The target is HmoA, a heme-degrading monooxygenase from Bacteroidota. The site spans a helical stretch, a loop and a neighboring strand, and the binder is a 68-residue minibinder with two helices.

Target sequence: MKMITLWCMLLFGSSSLPEKYVVEIIRYKVPADQQKDFEAAYAEGGKSLKASPYCLHYEVIHGIEEPEKYIVRIHWTSKEDHEKLFRQSAAFRSFFKEVRPFFDNIEEMKHYDQTSISWTK

Starting binder sequence: SQEERRLAAEIAILKRLIKRLMARVAEIKANMPGTEEGAAEEEEVEEKMMKAGRDYYHTYELYQEAVQ

Folding the sequences together gives this model.
Amino acid sequence: MKMITLWCMLLFGSSSLPEKYVVEIIRYKVPADQQKDFEAAYAEGGKSLKASPYCLHYEVIHGIEEPEKYIVRIHWTSKEDHEKLFRQSAAFRSFFKEVRPFFDNIEEMKHYDQTSISWTK
Amino acid sequence: SQEERRLAAEIAILKRLIKRLMARVAEIKANMPGTEEGAAEEEEVEEKMMKAGRDYYHTYELYQEAVQ
Repeated sequence: MKMITLWCMLLFGSSSLPEKYVVEIIRYKVPADQQKDFEAAYAEGGKSLKASPYCLHYEVIHGIEEPEKYIVRIHWTSKEDHEKLFRQSAAFRSFFKEVRPFFDNIEEMKHYDQTSISWTK
Repeated sequence: SQEERRLAAEIAILKRLIKRLMARVAEIKANMPGTEEGAAEEEEVEEKMMKAGRDYYHTYELYQEAVQ
């Protein structure tokens, strides 16, 4: 491999400083008989999140010690982009339509700033 | 606080409104399937539901600020 090509790949492939984003954590409590429908709603709603230029990442995790609990983690370009631009978008309209049956199950929604402290094996 | 309780009550009202609007959409679909009239009525309910959804998220954000 030529040194110029390796140098360019290192520059393009290296992690720069983390992109600035805001993390939203949504906590749900979902009875066992609704969990399949809840996960299906977020699988479909996730397509709307993926389509939004304001959403950078999403995942849904299921509690082990508390098997009725879920966390939905969403990375937004900013809190304002989430609360103003996404909220007025067609992507939000589609997302909301899928997840609104579970509004009663929301226990908490909060935003968190990214820090520089992280590691992935 | 009194403001926290007021906002929590508004959140509860908005949740109930959204549930009623979802039930109305289900009713329209059951009673008027495949009709232009049913489709138009569904669209009107959906617009109300979108407004209620945006109001819910905004009120919840205010509630979170008041709790802090």

At this site, the target's hydrophobic Phe92, Phe96, Phe103 and Met109 lie among charged residues, including Glu83, Arg87, Arg93, Arg100 and Asp104. All structures and effects on binding here are computed predictions, presumably reasonable but not measured. Each trial makes one mutation in the best design so far, initially the starting binder, and is compared with it.

## Trial 1: E61R

Q: What happens when E61R reverses a charge on the binder's second helix?

A: The design ranks about the same, and the mutation is not kept. Glu61 forms a salt bridge with the target's Arg87 but lies against the like-charged Glu83. Arg61 pairs with Glu83 instead, so trading one salt bridge for another may leave little net change.

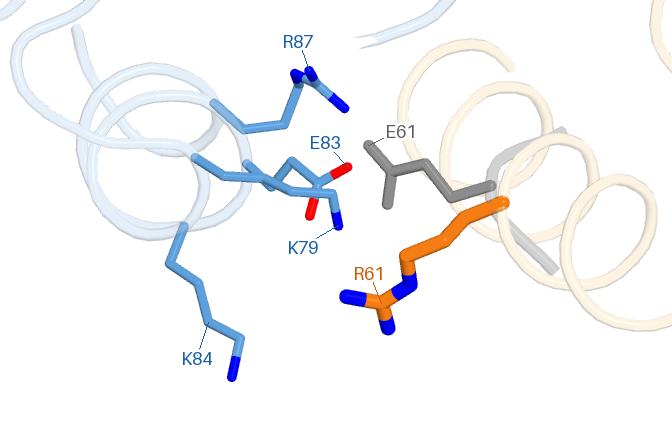
E61R, with the old side chain in gray, the new one in orange, and target residues including Glu83 and Arg87 in blue. In every panel, a dashed line is a polar contact in that particular model; some don't hold up in repeat predictions, and the text doesn't count them.

## Trial 2: M22E

Q: How does M22E, which puts an acid on the first helix, affect the design?

A: It is predicted to bind worse, so Met22 stays. Methionine rests against the target's Arg100 and Pro101. Glutamate gains a salt bridge with Arg100 but loses Pro101, suggesting that the charge pair does not repay the loss of nonpolar contact.

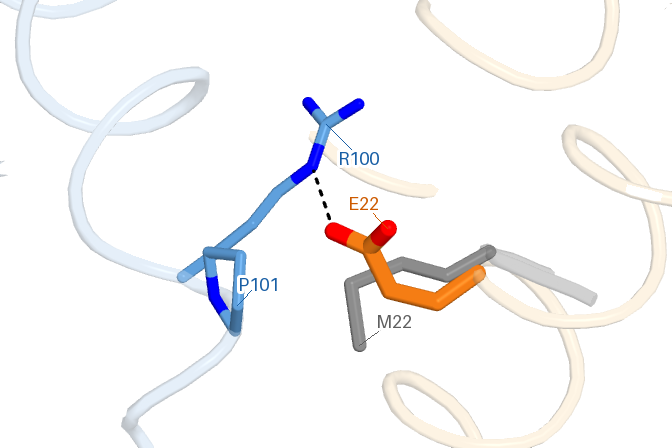
M22E beside the target's Arg100 and Pro101.

## Trial 3: Y57D

Q: What does Y57D, an aspartate for a tyrosine on the second helix, do?

A: The modelled interaction gets much weaker, and the mutation is dropped. Tyr57 touches the target's Arg87, Phe92, Phe96, Phe103 and Met109, whereas aspartate keeps only Arg87, with a salt bridge. A short, charged side chain probably leaves this hydrophobic patch uncovered. The binder's Lys19 also loses its salt bridge to the target's Asp104.

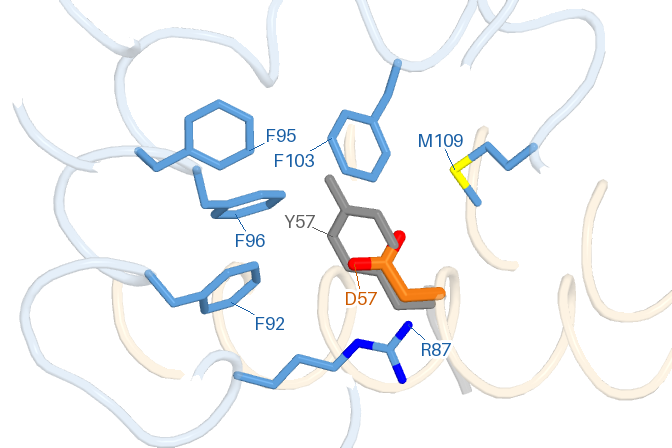
Y57D with target residues including Arg87, Phe92, Phe96, Phe103 and Met109.

## Trial 4: E46D

Q: Does it matter if E46D shortens an acidic side chain on the second helix?

A: Predicted binding is essentially unchanged, and Glu46 remains. Aspartate preserves the salt bridge to the target's Arg100 and adds one to Lys97. Meanwhile the binder's Arg54 comes near the target's Arg93, a repulsion that might offset any gain.

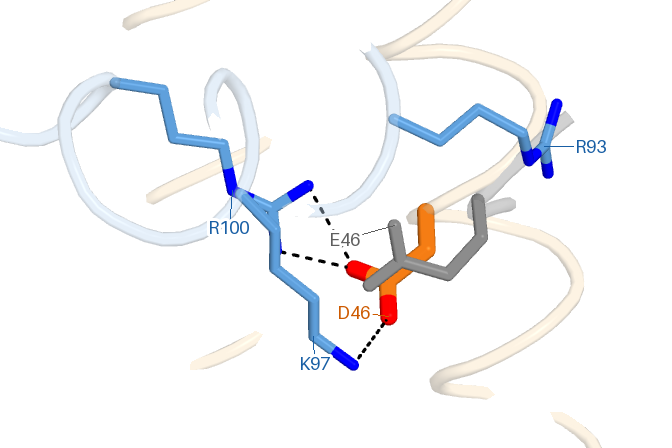
E46D near the target's Arg93, Lys97 and Arg100.

## Trial 5: Y57Q

Q: How does the binder fare with Y57Q, a neutral amide in place of the ring?

A: It ranks lower, so Tyr57 stays. Glutamine lies against the target's Arg87 and hydrogen-bonds to it, but gives up the phenylalanines and Met109. The polar bond seems a poor substitute for that hydrophobic packing.

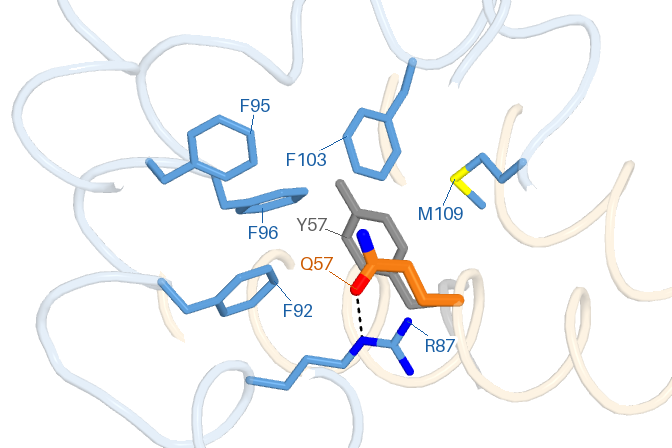
Y57Q with target residues including Arg87, Phe92, Phe96 and Met109.

## Trial 6: R54A

Q: What follows when R54A trims an arginine on the second helix?

A: The mutation is predicted to weaken binding and is set aside. Arg54 donates a hydrogen bond to the backbone of the target's Arg87, which an alanine side chain cannot do. Ala54 touches the target's Phe92 instead, and the first helix gains some packing, apparently too little to compensate.

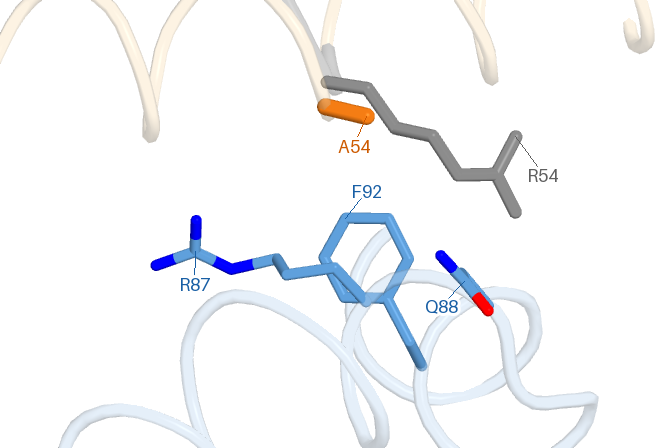
R54A beside the target's Arg87, Gln88 and Phe92.

## Trial 7: Y57N

Q: Where does Y57N, with the shorter amide asparagine, rank?

A: It ranks far lower and is discarded. The variant cannot be placed reliably on the target, so its contacts are unknown. Losing tyrosine's reach across the hydrophobic patch is a plausible cause.

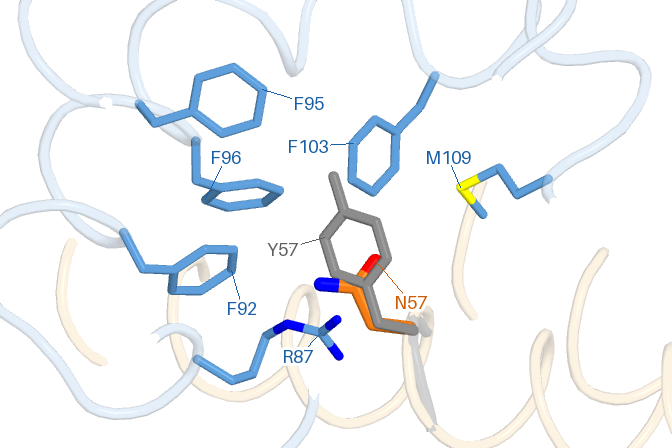
Y57N laid onto the earlier design's pose, with target residues including Arg87, Phe92, Phe96 and Met109.

## Trial 8: M49L

Q: What is the effect of M49L, a swap of hydrophobic side chains on the second helix?

A: It is predicted to stabilize the complex, and the variant becomes the best design so far. Both residues lean on the target's Arg100, so that contact alone does not explain the gain. The binder's Lys15, Lys19 and Met22 now meet the target's Phe103, while some packing is lost, including that of binder Tyr57 on Phe103. The less flexible leucine may seat the helices a little differently.

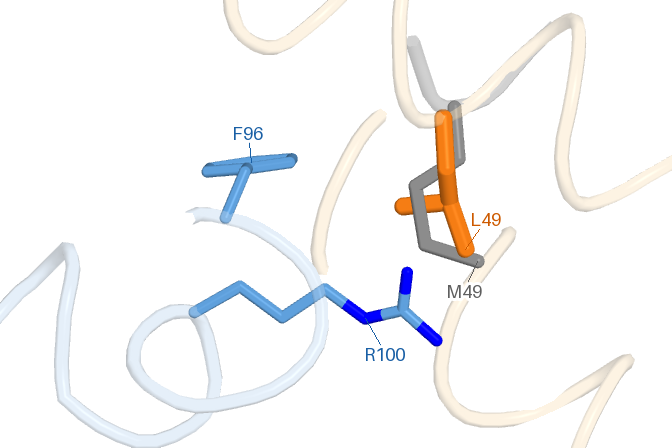
M49L next to the target's Phe96 and Arg100.

## Trial 9: K15H

Q: With Leu49 in place, what does K15H do on the first helix?

A: The modelled interaction gets weaker, and Lys15 is retained. Either residue touches the target's Phe103 and Asp104, but histidine turns the salt bridge with Asp104 into a hydrogen bond. Histidine is mostly uncharged at neutral pH, so it probably complements this acid less well.

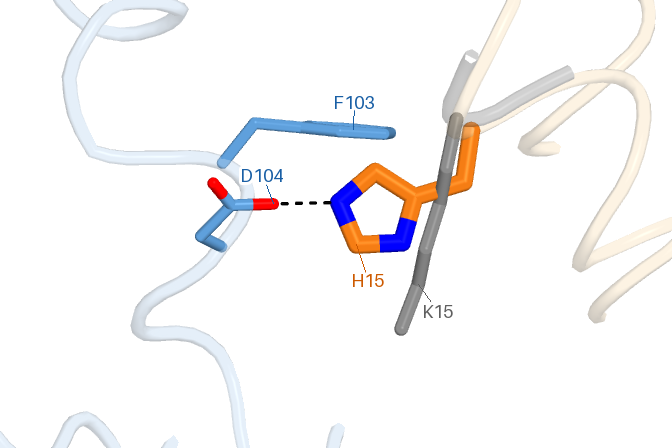
K15H beside the target's Phe103 and Asp104.

## Trial 10: Y56I

Q: How does Y56I, a branched side chain for a ring on the second helix, turn out?

A: The design is predicted to bind far worse, so Tyr56 stays. Isoleucine still touches the target's Phe103, but the binder's Ile18 and Lys19 lose their hold on that ring, and Lys19 no longer rests against the target's Asp104. Tyrosine's bulk may help organize both helices around this loop.

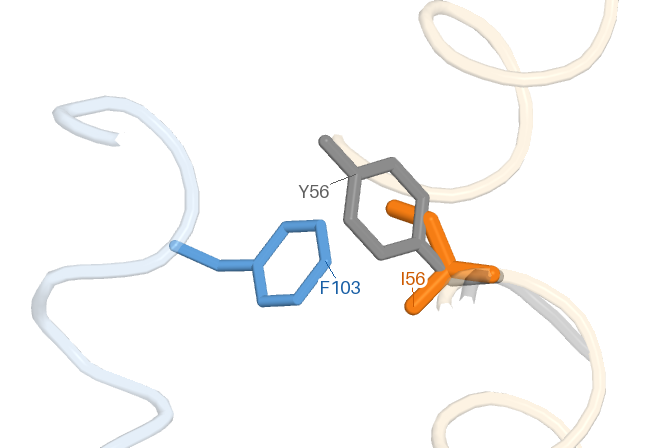
Y56I with the target's Phe103.

## Trial 11: L49F

Q: What if L49F exchanges the leucine for an aromatic residue?

A: This is predicted to destabilize the complex greatly, and Leu49 is kept. Phenylalanine maintains contact with the target's Arg100 and reaches Phe96, yet the binder's Lys19 and Met22 come away from the target's Phe103. The ring may be too bulky for the arrangement that leucine allows.

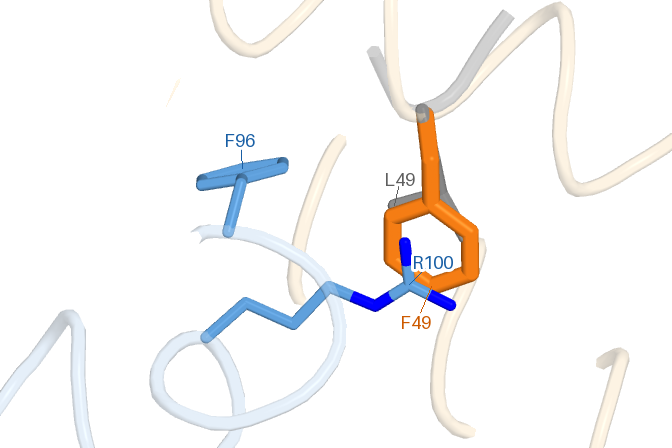
L49F near the target's Phe96 and Arg100.

## Trial 12: Y60F

Q: What comes of Y60F, which removes a hydroxyl group on the second helix?

A: The mutation is predicted to strengthen binding and joins M49L in the best design so far. Tyr60 lies against the target's Ile106, Glu108 and Met109 and hydrogen-bonds to the backbone of Glu107 and Glu108. Phe60 gives up those bonds but packs along the whole stretch from Ile106 to Met109. Perhaps stripping water from the hydroxyl costs more than its bonds return.

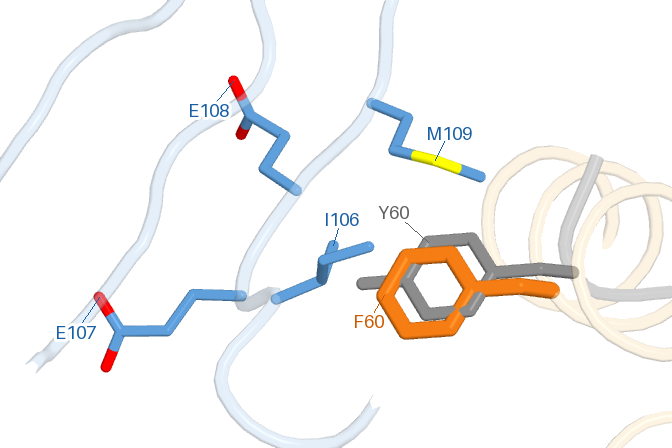
Y60F alongside the target's Ile106, Glu107, Glu108 and Met109.

## Trial 13: Y57M

Q: How does the design respond to Y57M, a flexible, nonpolar replacement?

A: It ranks lower, and Tyr57 remains. Tyrosine now contacts the target's Arg87, Phe92, Phe96, Ile106 and Met109. Methionine trades Phe96 and Ile106 for Phe103, which in turn loses the binder's Lys15, Ile18 and Lys19. The patch appears to care about shape as well as hydrophobicity.

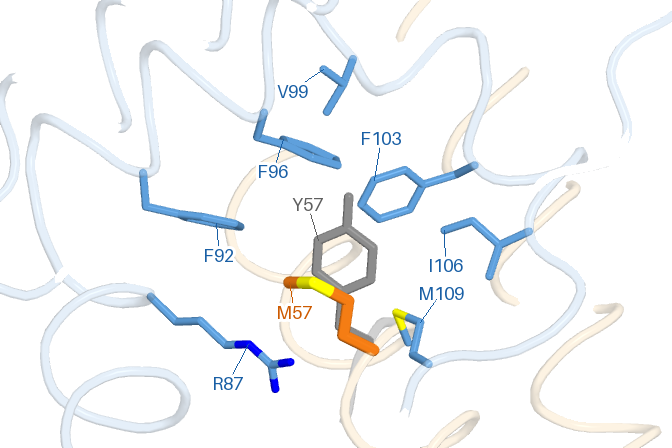
Y57M with target residues including Phe92, Phe96, Phe103, Ile106 and Met109.

## Trial 14: I13R

Q: Does I13R, which adds a positive charge to the first helix, make a difference?

A: The ranking holds about level, and the mutation is not adopted. Neither isoleucine nor arginine makes a lasting contact with the target, which probably explains why so large a chemical change matters so little.

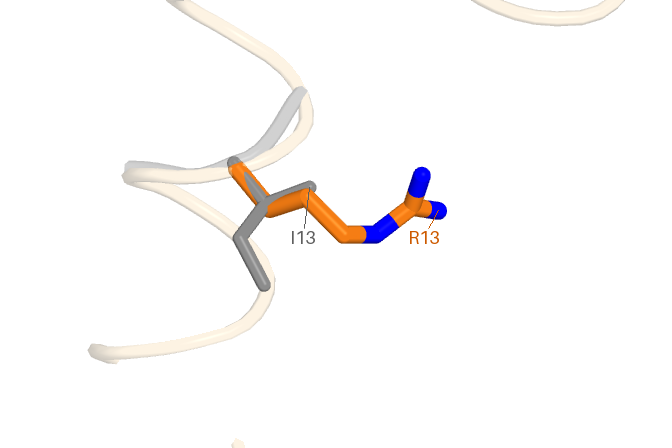
I13R, with no target residue close enough to be drawn.

## Trial 15: Q64W

Q: What happens when Q64W places a large ring near the end of the second helix?

A: The variant is predicted to bind worse, so Gln64 stays. Glutamine touches the target's Glu108 and Met109 and hydrogen-bonds to the Met109 backbone. Tryptophan lies against Glu108 and Lys110 and loses that bond, which may help fasten the helix to the strand.

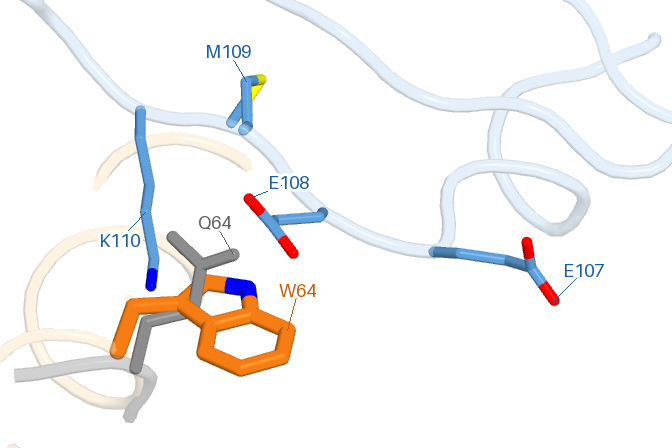
Q64W beside the target's Glu107, Glu108, Met109 and Lys110.

## Trial 16: I11L

Q: What does I11L, which moves a side-chain branch on the first helix, change?

A: The modelled interaction stays much the same, and Ile11 is left in place. Neither residue engages the target consistently. The binder's Arg54 gains a hydrogen bond to the backbone of the target's Arg87, without evident benefit.

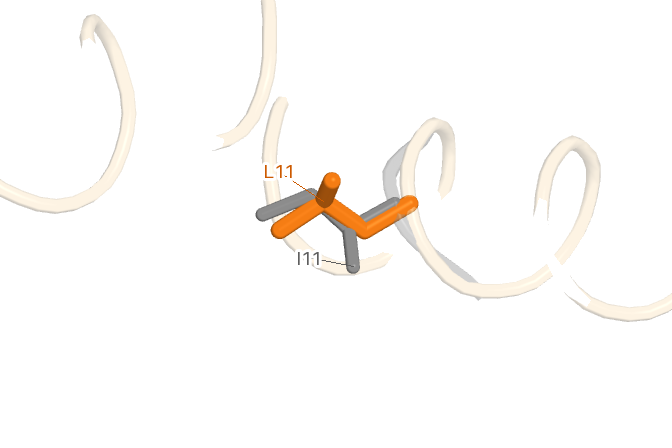
I11L, with no target residue near enough to appear.

## Trial 17: F60V

Q: How does F60V, a smaller hydrophobic residue in place of the ring, compare?

A: It is predicted to weaken binding, and Phe60 is retained. Where phenylalanine spans the target's Ile106 through Met109, valine only grazes Met109. It is probably too short to cover this surface.

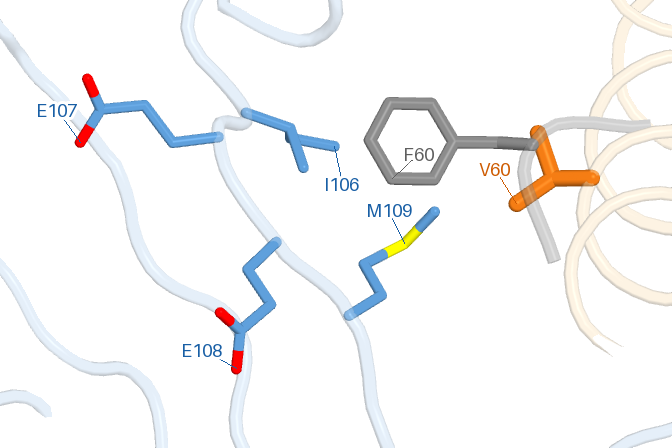
F60V with the target's Ile106, Glu107, Glu108 and Met109.

## Trial 18: Y57W

Q: What results when Y57W enlarges the aromatic side chain?

A: The design ranks lower, so Tyr57 stays. Tryptophan keeps the target's Phe92, Phe96, Ile106 and Met109 and adds Phe95, but loses Arg87. That loss or a poorer fit of the larger ring may be responsible, though the contacts do not settle it.

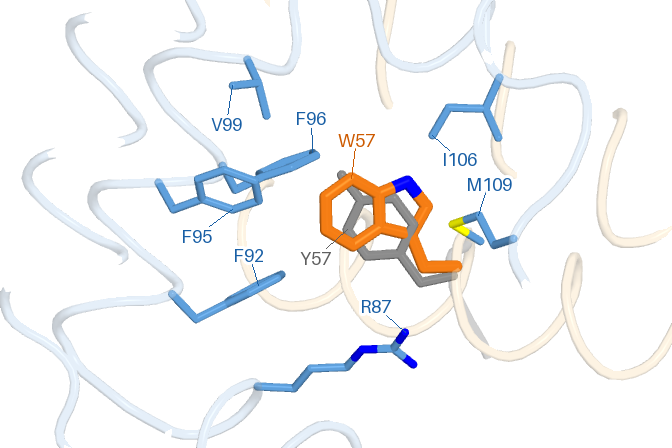
Y57W with target residues including Arg87, Phe92, Phe95, Phe96 and Met109.

## What the predictions favor

The best design overall carries M49L+Y60F. It ranks far higher than the start, and its interface is predicted with confidence.

Final binder sequence: SQEERRLAAEIAILKRLIKRLMARVAEIKANMPGTEEGAAEEEEVEEKLMKAGRDYYHTFELYQEAVQ

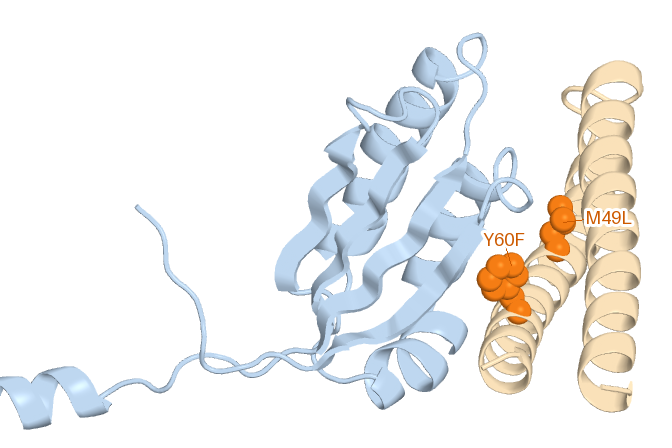
The final complex, with the target in pale blue, the binder in pale orange, and the changed side chains Leu49 and Phe60 as orange spheres.

The predictions favor a binder that covers the target's hydrophobic surface with well-fitted rings from its second helix. Tyr57 lies on the patch around the target's Phe92, Phe96 and Met109 and outranks every replacement tried. The binder's Tyr56 meets the target's Phe103, as do Ile18 and Met22 from the first helix. At binder position 60, phenylalanine suits the target's strand better than tyrosine or valine, and at position 49, against the target's Arg100, leucine is preferred to methionine and especially to phenylalanine.

Around this core, the predictions favor lysine at binder position 15 beside the target's Asp104, arginine at 54 near the target's Arg87, and glutamine at 64 for the backbone of the target's Met109. Binder positions 11, 13, 46 and 61 tolerate the mutations tried, without predicted gain. The changes to avoid are shrinking the interface rings, trading hydrophobic packing for a salt bridge at 22 or 57, and adding bulk at 49, 57 or 64.